# Nanobody substitutions at the interface with CutA

The target is the divalent-cation tolerance protein CutA from Alphaproteobacteria.

Target sequence: MMAEIVEISATYDNRDDALSAARLLVDLQLAACVHVEGPITSIYRWEGKIAEEAEWHLTAKTRTDLRQAAIEHMEKTHPYELPAILSRDIQTSPAFAAWVANETKT

Starting nanobody, numbered sequentially along the chain: QVQLVESGGGLVRPGGSLRLSCAASGSSIKGYTMGWYRQAPGKQRELVARINTKEWPLYADSVKGRFTISRDNAKNAVYLQMNSLKPEDTAVYYCNAKDGYDHRKDYWGQGTQVTVSS

The predicted pose of the binder on its target:
């Protein structure tokens, strides 16, 4: 038997920014758990040129009904004007989903 | 394309206050994340405070509660209010503007000296 939660990801151009964002999401109870990993290599086209940059990847786990509020918070506080903030529905155990619900605001 | 000039540094006793100003010219700061960095002799430059284009601030742990960053897009300026100054705050303070869309593009001022001493 499985339950559904949301994973929300974003990237930051340094580790301290990713950690600050992660701590704030947990402190505000917009996410139950946030992982920060990196560095990763981001490759993208910008203004006609290929760029390669080190970034730090943040992944937050939260309730499906908090998706919009968490994304809006991350957009407002992000240092980028166009951050790649993405979400997906994920399956997990009912026990973990209950924990996520208990650690996030109502 | 943006030029930054800091002012407001000086000598102050421990526990005192200073207000740093960063005047920008050449372009509007509206699309830039603005920041204050500092560098003490023999140390790496470190972030002190930053404020994004939506006015959300971020502070280094060492200055939280004592320093306040603000921006005034109409005056094309950024400020750092520094209260309860300590000797370890002694450094050259630099204003930084980082493009909100291309984070590889950033601009620096020449710096202003802050000295906290008895």
């Amino acid at each position: 038997m499985m339950a559904e939660i949301v994973e929300i990801s974003a990237t930051y151009d340094n580790r301290d920014d990713a950690l600050s964002a992660a701590r704030l999401l947990v402190d505000l109870q917009l996410a139950a758990c946030v992982h920060v990993e990196g560095p990763i290599t981001s490759i993208y086209r910008w203004e006609g040129k290929i760029a390669e940059e080190a970034e730090w990847h943040l992944t937050a786990k939260t309730r499906t009904d908090l998706r919009q509020a968490a994304i809006e918070h991350m957009e407002k506080t992000h240092p980028y004007e166009l951050p790649a903030i993405l979400s997906r529905d994920i399956q997990t155990s009912p026990a973990f989903a209950a924990w996520v619900a208990n650690e996030t605001k109502t | 394309q943006v030029q930054l000039v800091e002012s407001g540094g000086g000598l102050v006793r421990p526990g005192g206050s200073l207000r740093l100003s960063c005047a920008a010219s050449g372009s509007s700061i509206k699309g830039y994340t603005m920041g204050w960095y500092r560098q003490a002799p023999g140390k790496q430059r470190e972030l002190v405070a930053r404020i994004n284009t939506k006015e959300w601030p971020l502070y280094a742990d060492s200055v939280k509660g004592r320093f306040t960053i603000s921006r005034d897009n109409a005056k094309n300026a950024v400020y750092l209010q520094m209260n309860s100054l300590k000797p370890e705050d002694t450094a050259v303070y630099y204003c930084n503007a980082k493009d909100g869309y291309d984070h590889r593009k950033d601009y620096w001022g020449q710096g202003t000296q802050v000295t906290v001493s008895s």

All structures and binding changes described here are computational predictions, not laboratory measurements.

1. The variant with W56S in CDR2 and R104G in CDR3 greatly underperforms the starting design in silico. Binder W56 originally packs against target L24, H73, K76 and T77, while binder R104 forms a salt bridge with target E53. The variant has no reliable pose, plausibly because it gives up an aromatic surface and a complementary charge together. The starting design remains the current lead.

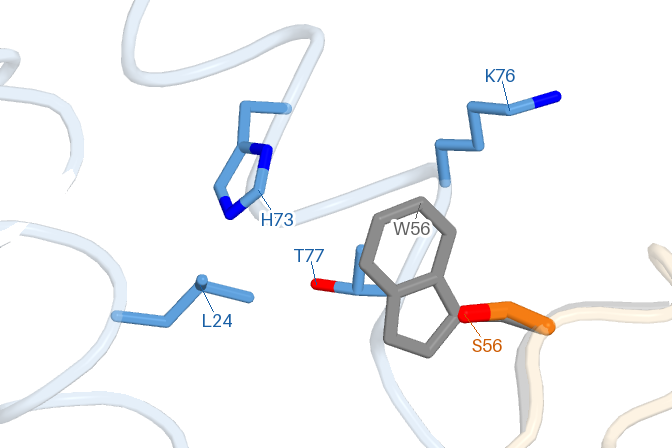
W56S overlaid on the earlier pose near target L24, H73, K76 and T77, with the old side chain gray, the new one orange and target residues blue. These views use one predicted model apiece and draw its polar contacts as dashes; the text counts only contacts that most of the models share.

2. With T33V in CDR1 and G100A in CDR3, the variant outperforms the current lead in silico and replaces it. Binder T33 hydrogen-bonds to the backbone of target P79, whereas the similarly sized, nonpolar valine packs against that proline. A100 keeps glycine's backbone hydrogen bond to target E81 and may stiffen the loop. Binder H103 gains packing against target D13 and E53 and a hydrogen bond to E53, while binder T53 stops packing against E81. Either substitution could account for the improvement.

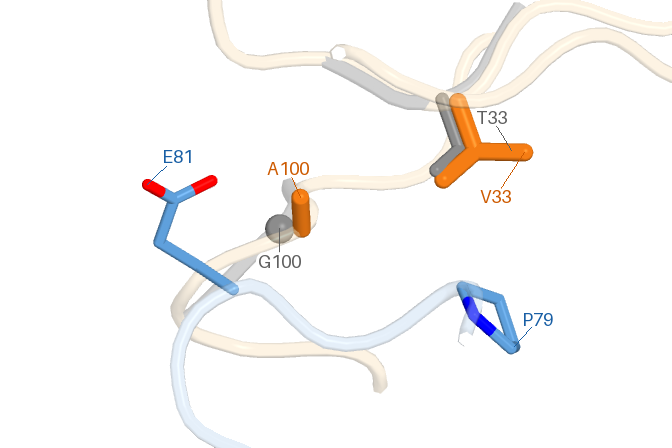
T33V and G100A beside target P79 and E81.

3. T53D in CDR2 combined with D102S in CDR3 underperforms by a wide margin in silico. In the current lead, binder T53 hydrogen-bonds to target E81, and binder D102 packs against and hydrogen-bonds to target W46. An aspartate at 53 could repel E81. Serine at 102 removes a like charge near target E47, but any relief is not enough to give a dependable pose.

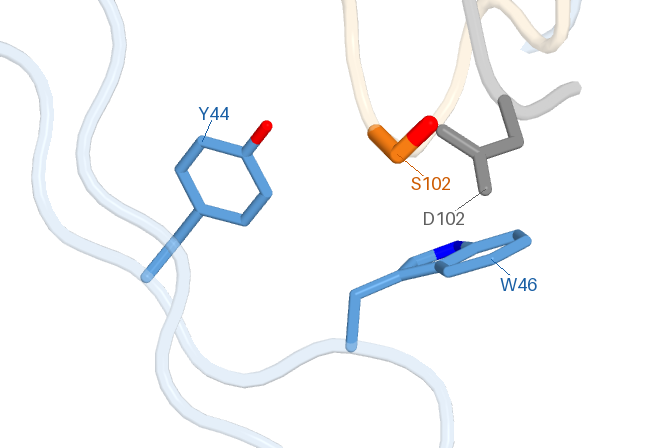
D102S beside target Y44 and W46.

4. The N52R, H103D variant heavily underperforms in silico. Binder N52, in CDR2, hydrogen-bonds to the target backbone at K76, T77 and H78, where a helix gives way to a loop. Arginine is probably too long to reproduce this arrangement. Aspartate at binder 103 also replaces a ring that packs against target D13, E53 and Y80, bringing negative charge toward an acidic patch.

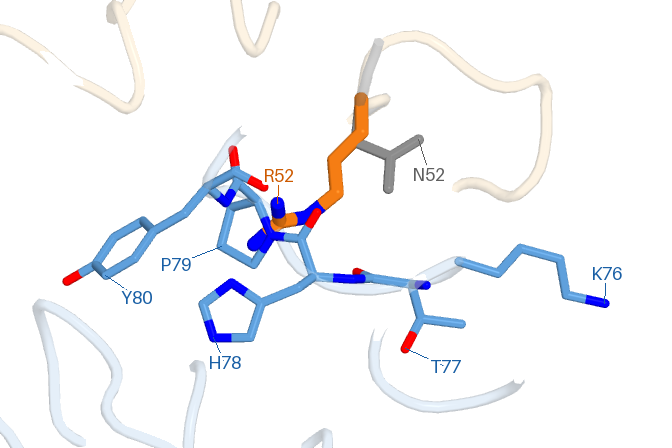
N52R overlaid on the earlier pose near target K76, T77, H78, P79 and Y80.

5. Introducing V33K and Y101K yields a variant that strongly underperforms in silico. Binder V33 rests on target P79, and Y101 in CDR3 rests on target W46 and E81. Lysine could in principle pair with E81, but no convincing complex emerges. Flexible, charged side chains are probably poor replacements for compact nonpolar and aromatic packing.

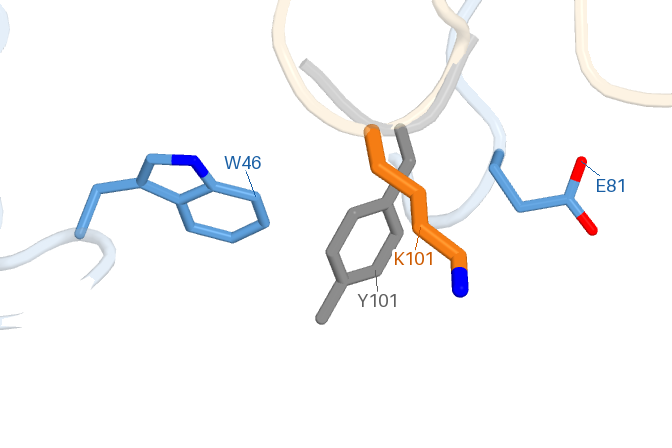
Y101K overlaid on the earlier pose near target W46 and E81.

6. The CDR2 pair R50H and W56Q markedly underperforms in silico. Binder R50 forms a salt bridge with helical target residue D17, which the shorter, largely neutral histidine is unlikely to preserve. Glutamine at binder 56 lacks the broad ring that covers target L24 and T77. Either loss could explain why the pose becomes uncertain.

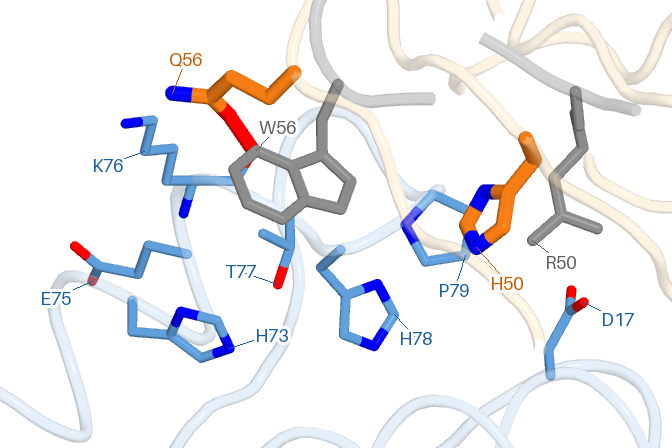
R50H and W56Q with target D17, H73 and E75 through P79.

7. A100T together with D102M, both in CDR3, underperforms substantially in silico. Binder A100 lies close enough to target E81 for their backbones to hydrogen-bond, and a branched threonine may disturb that approach. Methionine at binder 102 could pack on target W46 but is a poor substitute for aspartate as a hydrogen-bond partner. The complex is too uncertain to assign new contacts.

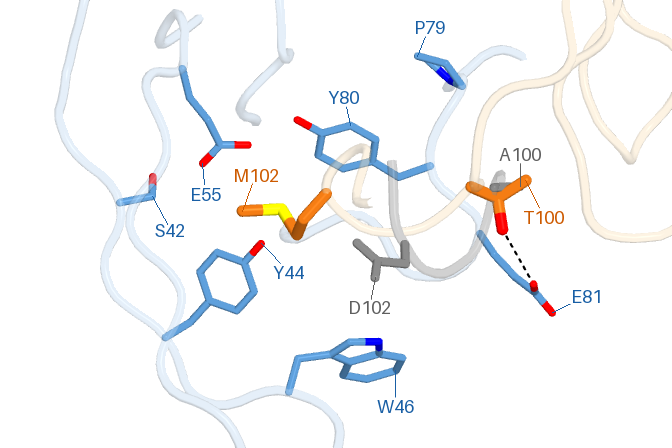
A100T and D102M with target Y44, W46, P79, Y80 and E81.

8. In silico, the variant bearing R50G and R104S severely underperforms the current lead. The binder arginines it removes reach different acidic sites: R50 pairs with target D17, and R104, in this lead, packs against target E53 on a strand. Glycine and serine offer neither the reach nor the charge, which may be why no pose is well defined.

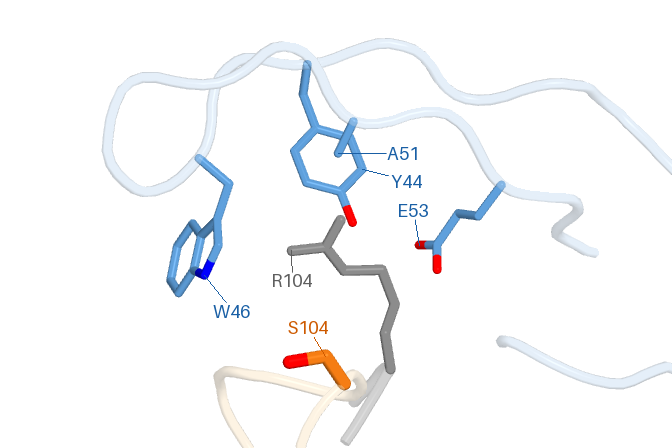
R104S overlaid on the earlier pose near target Y44, W46, A51 and E53.

9. Pairing N52S with Y101L gives a variant that underperforms sharply in silico. Serine is polar but may be too short to make the hydrogen bonds of binder N52 to the target backbone. Leucine at binder 101 stays hydrophobic but lacks the flat ring that meets target W46 and E81. With no settled pose, the two effects cannot be separated.

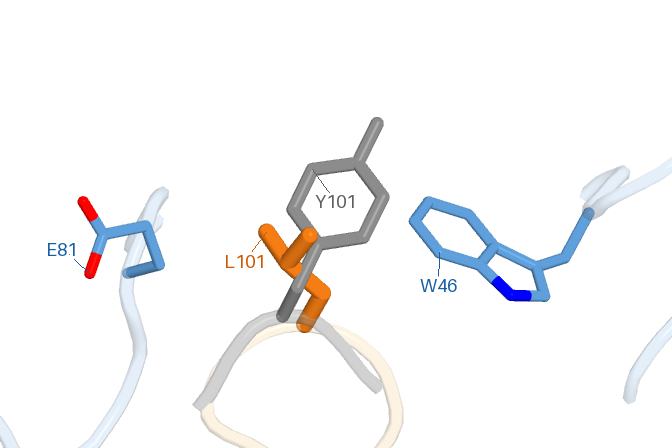
Y101L overlaid on the earlier pose near target W46 and E81.

10. The V33S, A100E variant also underperforms greatly in silico. Serine reduces the nonpolar surface that binder V33 presents to target P79. Glutamate at binder 100 adds bulk and negative charge where the backbone bonds to target E81. Both changes plausibly weaken the predicted hold on the same target loop.

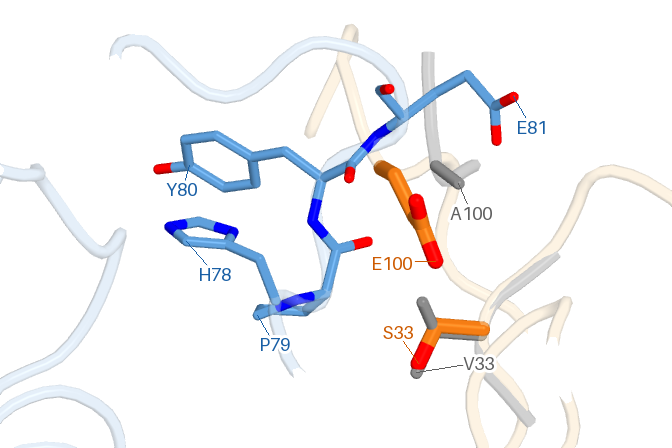
V33S and A100E overlaid on the earlier pose near target H78, P79, Y80 and E81.

11. With W56G and D102R, the design underperforms by a large margin in silico. Glycine removes all the side-chain packing of binder W56 against the target's helices. Arginine at binder 102 might attract target E47, but it replaces the aspartate that contacts target W46. No credible pose results, and the loss of W56 could mask any benefit from the charge reversal.

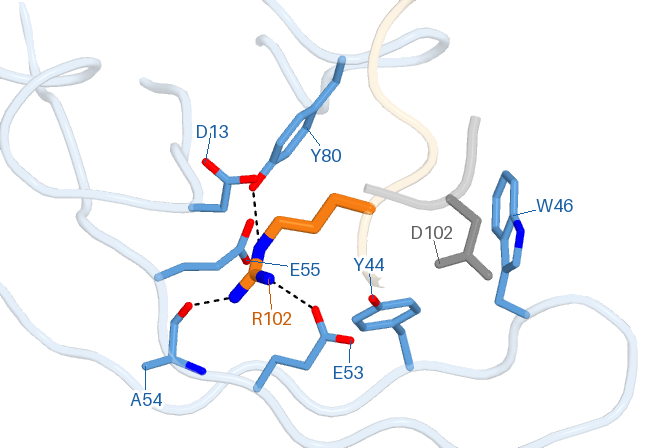
D102R with target D13, Y44, W46, E53, E55 and Y80.

12. T53L combined with D102N strongly underperforms in silico. A leucine side chain cannot make the hydrogen bond from binder T53 to target E81. Asparagine at binder 102 is conservative, retaining a polar group of similar size for target W46 without the charge near E47. The lost bond at 53 is thus a plausible cause, although neither change is tested alone.

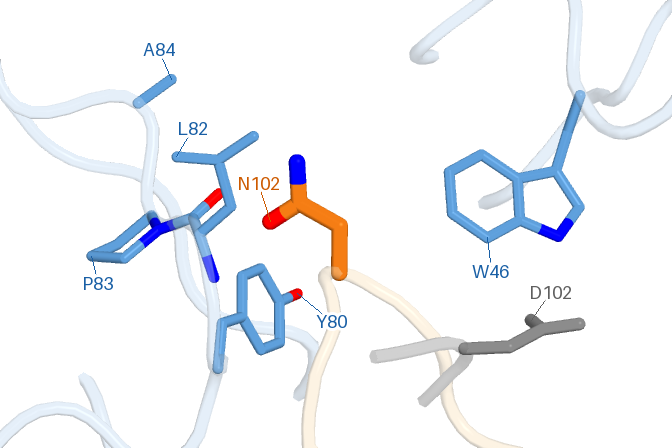
D102N overlaid on the earlier pose near target W46, Y80, L82, P83 and A84.

13. The CDR3 substitutions K98R and R104V produce a variant that heavily underperforms in silico. Binder K98 forms a salt bridge with target loop residue D13, and arginine keeps the charge but alters its geometry. Valine at binder 104 is short and uncharged, making it an unlikely partner for target E53. The pose is unreliable, so whether R98 preserves the bridge is unknown.

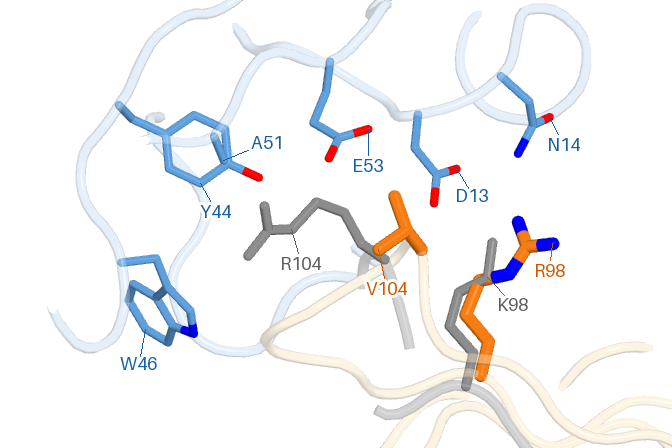
K98R and R104V with target D13, N14, W46 and E53.

14. A variant carrying A100I and K105Q underperforms markedly in silico. Binder K105, in CDR3, only grazes target E47 in the current lead, so glutamine sacrifices little direct contact, though it does remove a positive charge. Isoleucine at binder 100 may crowd the backbone hydrogen bond to target E81, consistent with the threonine and glutamate variants.

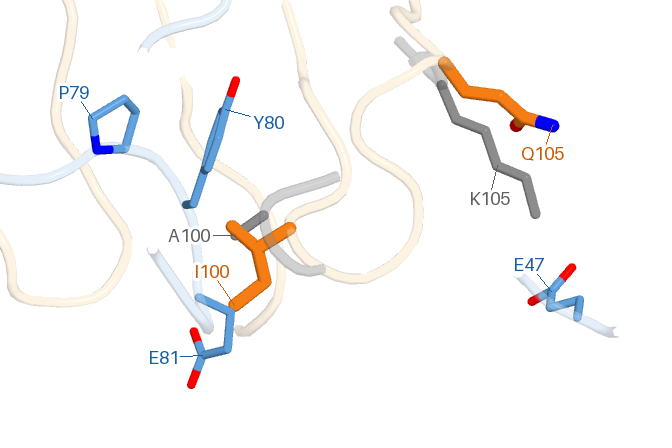
A100I and K105Q overlaid on the earlier pose near target E47, P79, Y80 and E81.

15. L58S in CDR2, together with A100P, underperforms severely in silico. Binder L58 makes only marginal contact with target S20. Proline at binder 100 restricts the backbone and removes its amide hydrogen, at a position that bonds to target E81 through the main chain. Proline is the likelier reason that the complex becomes ill defined, but the two changes are not isolated.

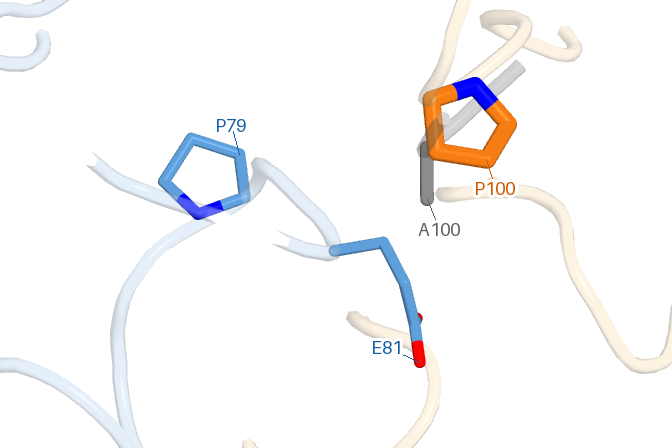
A100P overlaid on the earlier pose near target P79 and E81.

16. The T53R, Y101I variant greatly underperforms in silico. Arginine at binder 53 complements the charge of target E81 but may overshoot the position from which threonine hydrogen-bonds to it. Isoleucine, like lysine and leucine before it, removes the aromatic ring that binder 101 lays against target W46. Again no pose is trustworthy.

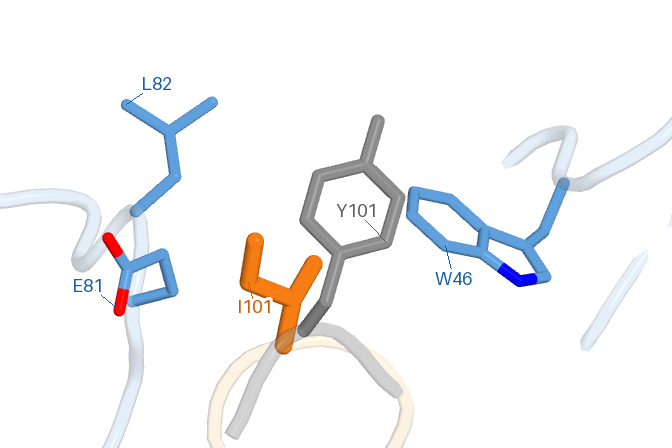
Y101I overlaid on the earlier pose near target W46, E81 and L82.

17. P57A in CDR2 combined with Y101W outperforms the current lead in silico and is carried forward. Binder W101 keeps tyrosine's packing against target W46 and E81 and also reaches L82, a contact present in the starting design but absent from the preceding lead. The larger ring may span this patch better. Neither proline nor alanine at binder 57 makes steady target contact, although an effect on loop shape is possible. The gain comes despite binder N52 losing its hydrogen bond to target T77 and binder K54 losing its packing against target K76.

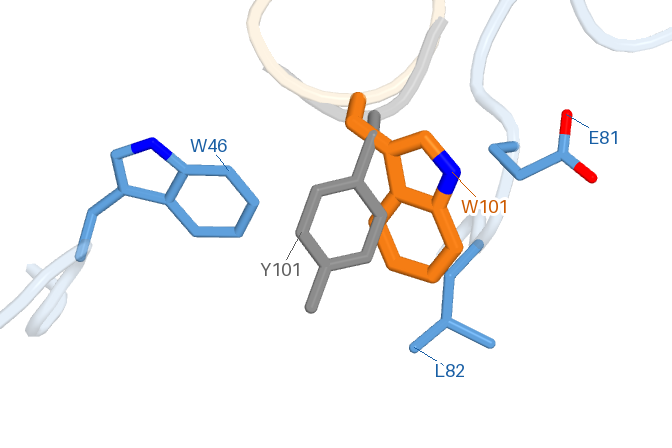
Y101W beside target W46, E81 and L82.

18. The reversions V33T and W101Y underperform the current lead by a wide margin in silico. Binder T33 again hydrogen-bonds to the backbone of target P79 in place of valine's packing. Binder Y101 keeps target W46 and E81 but loses L82. The result suggests that nonpolar coverage at these two sites together is worth more than the recovered hydrogen bond.

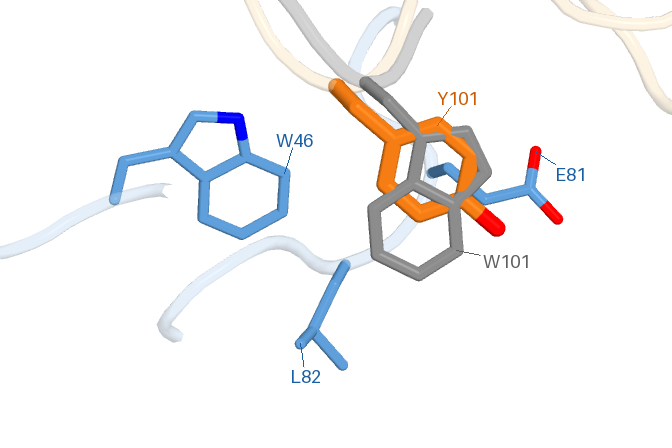
W101Y beside target W46, E81 and L82.

19. With T53H and W101Y, the variant performs on a par with the current lead in silico and is not adopted. Binder H53 retains the hydrogen bond to target E81, packs against it, and adds a hydrogen bond to the backbone of target Y80. Binder Y101 now packs only on target W46, and binder D102 no longer sits near the like charge of target E47. The histidine contacts may offset the smaller ring at 101. Tyrosine there is evidently tolerated in some settings, which hints that V33T contributes to the decline in variant 18.

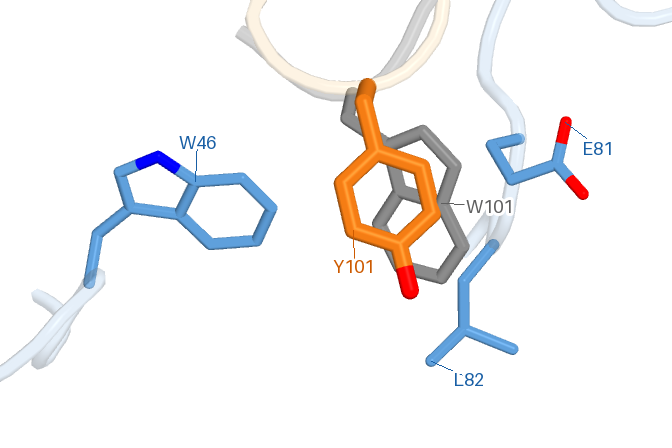
W101Y with target W46, E81 and L82.

The best design overall is variant 17, which carries T33V, P57A, G100A and Y101W. It greatly outperforms the starting design in silico, and its predicted interface is of moderate confidence.

Final nanobody sequence: QVQLVESGGGLVRPGGSLRLSCAASGSSIKGYVMGWYRQAPGKQRELVARINTKEWALYADSVKGRFTISRDNAKNAVYLQMNSLKPEDTAVYYCNAKDAWDHRKDYWGQGTQVTVSS

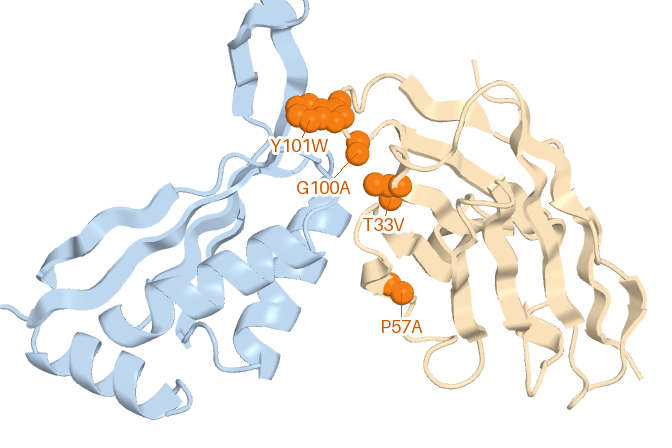
The whole final complex, with the target pale blue, the binder pale orange and the side chains that differ from the start as orange spheres.

The predictions favor a binder that closely follows the target loop from H78 to L82, although paired substitutions leave each position's contribution an inference. A compact nonpolar residue, valine, suits binder 33 against target P79. Asparagine at binder 52 bonds to the target backbone at K76 and H78, and threonine or histidine at 53 hydrogen-bonds to E81. Binder 100 is best kept small, as alanine, to preserve its backbone bond to E81. Binder 101 calls for an aromatic ring, with tryptophan covering target W46, E81 and L82.

Around this core, the favored designs keep binder W56 against target L24 and T77, H103 against D13 and Y80, and D102 against W46 despite its proximity to E47. Binder R50 and K98 form salt bridges with target D17 and D13, and R104 packs against E53. The predictions argue against shrinking W56, removing those positive charges, placing bulky residues or proline at 100, using a nonaromatic residue at 101, and adding acidic side chains near target D13, E53 or E81.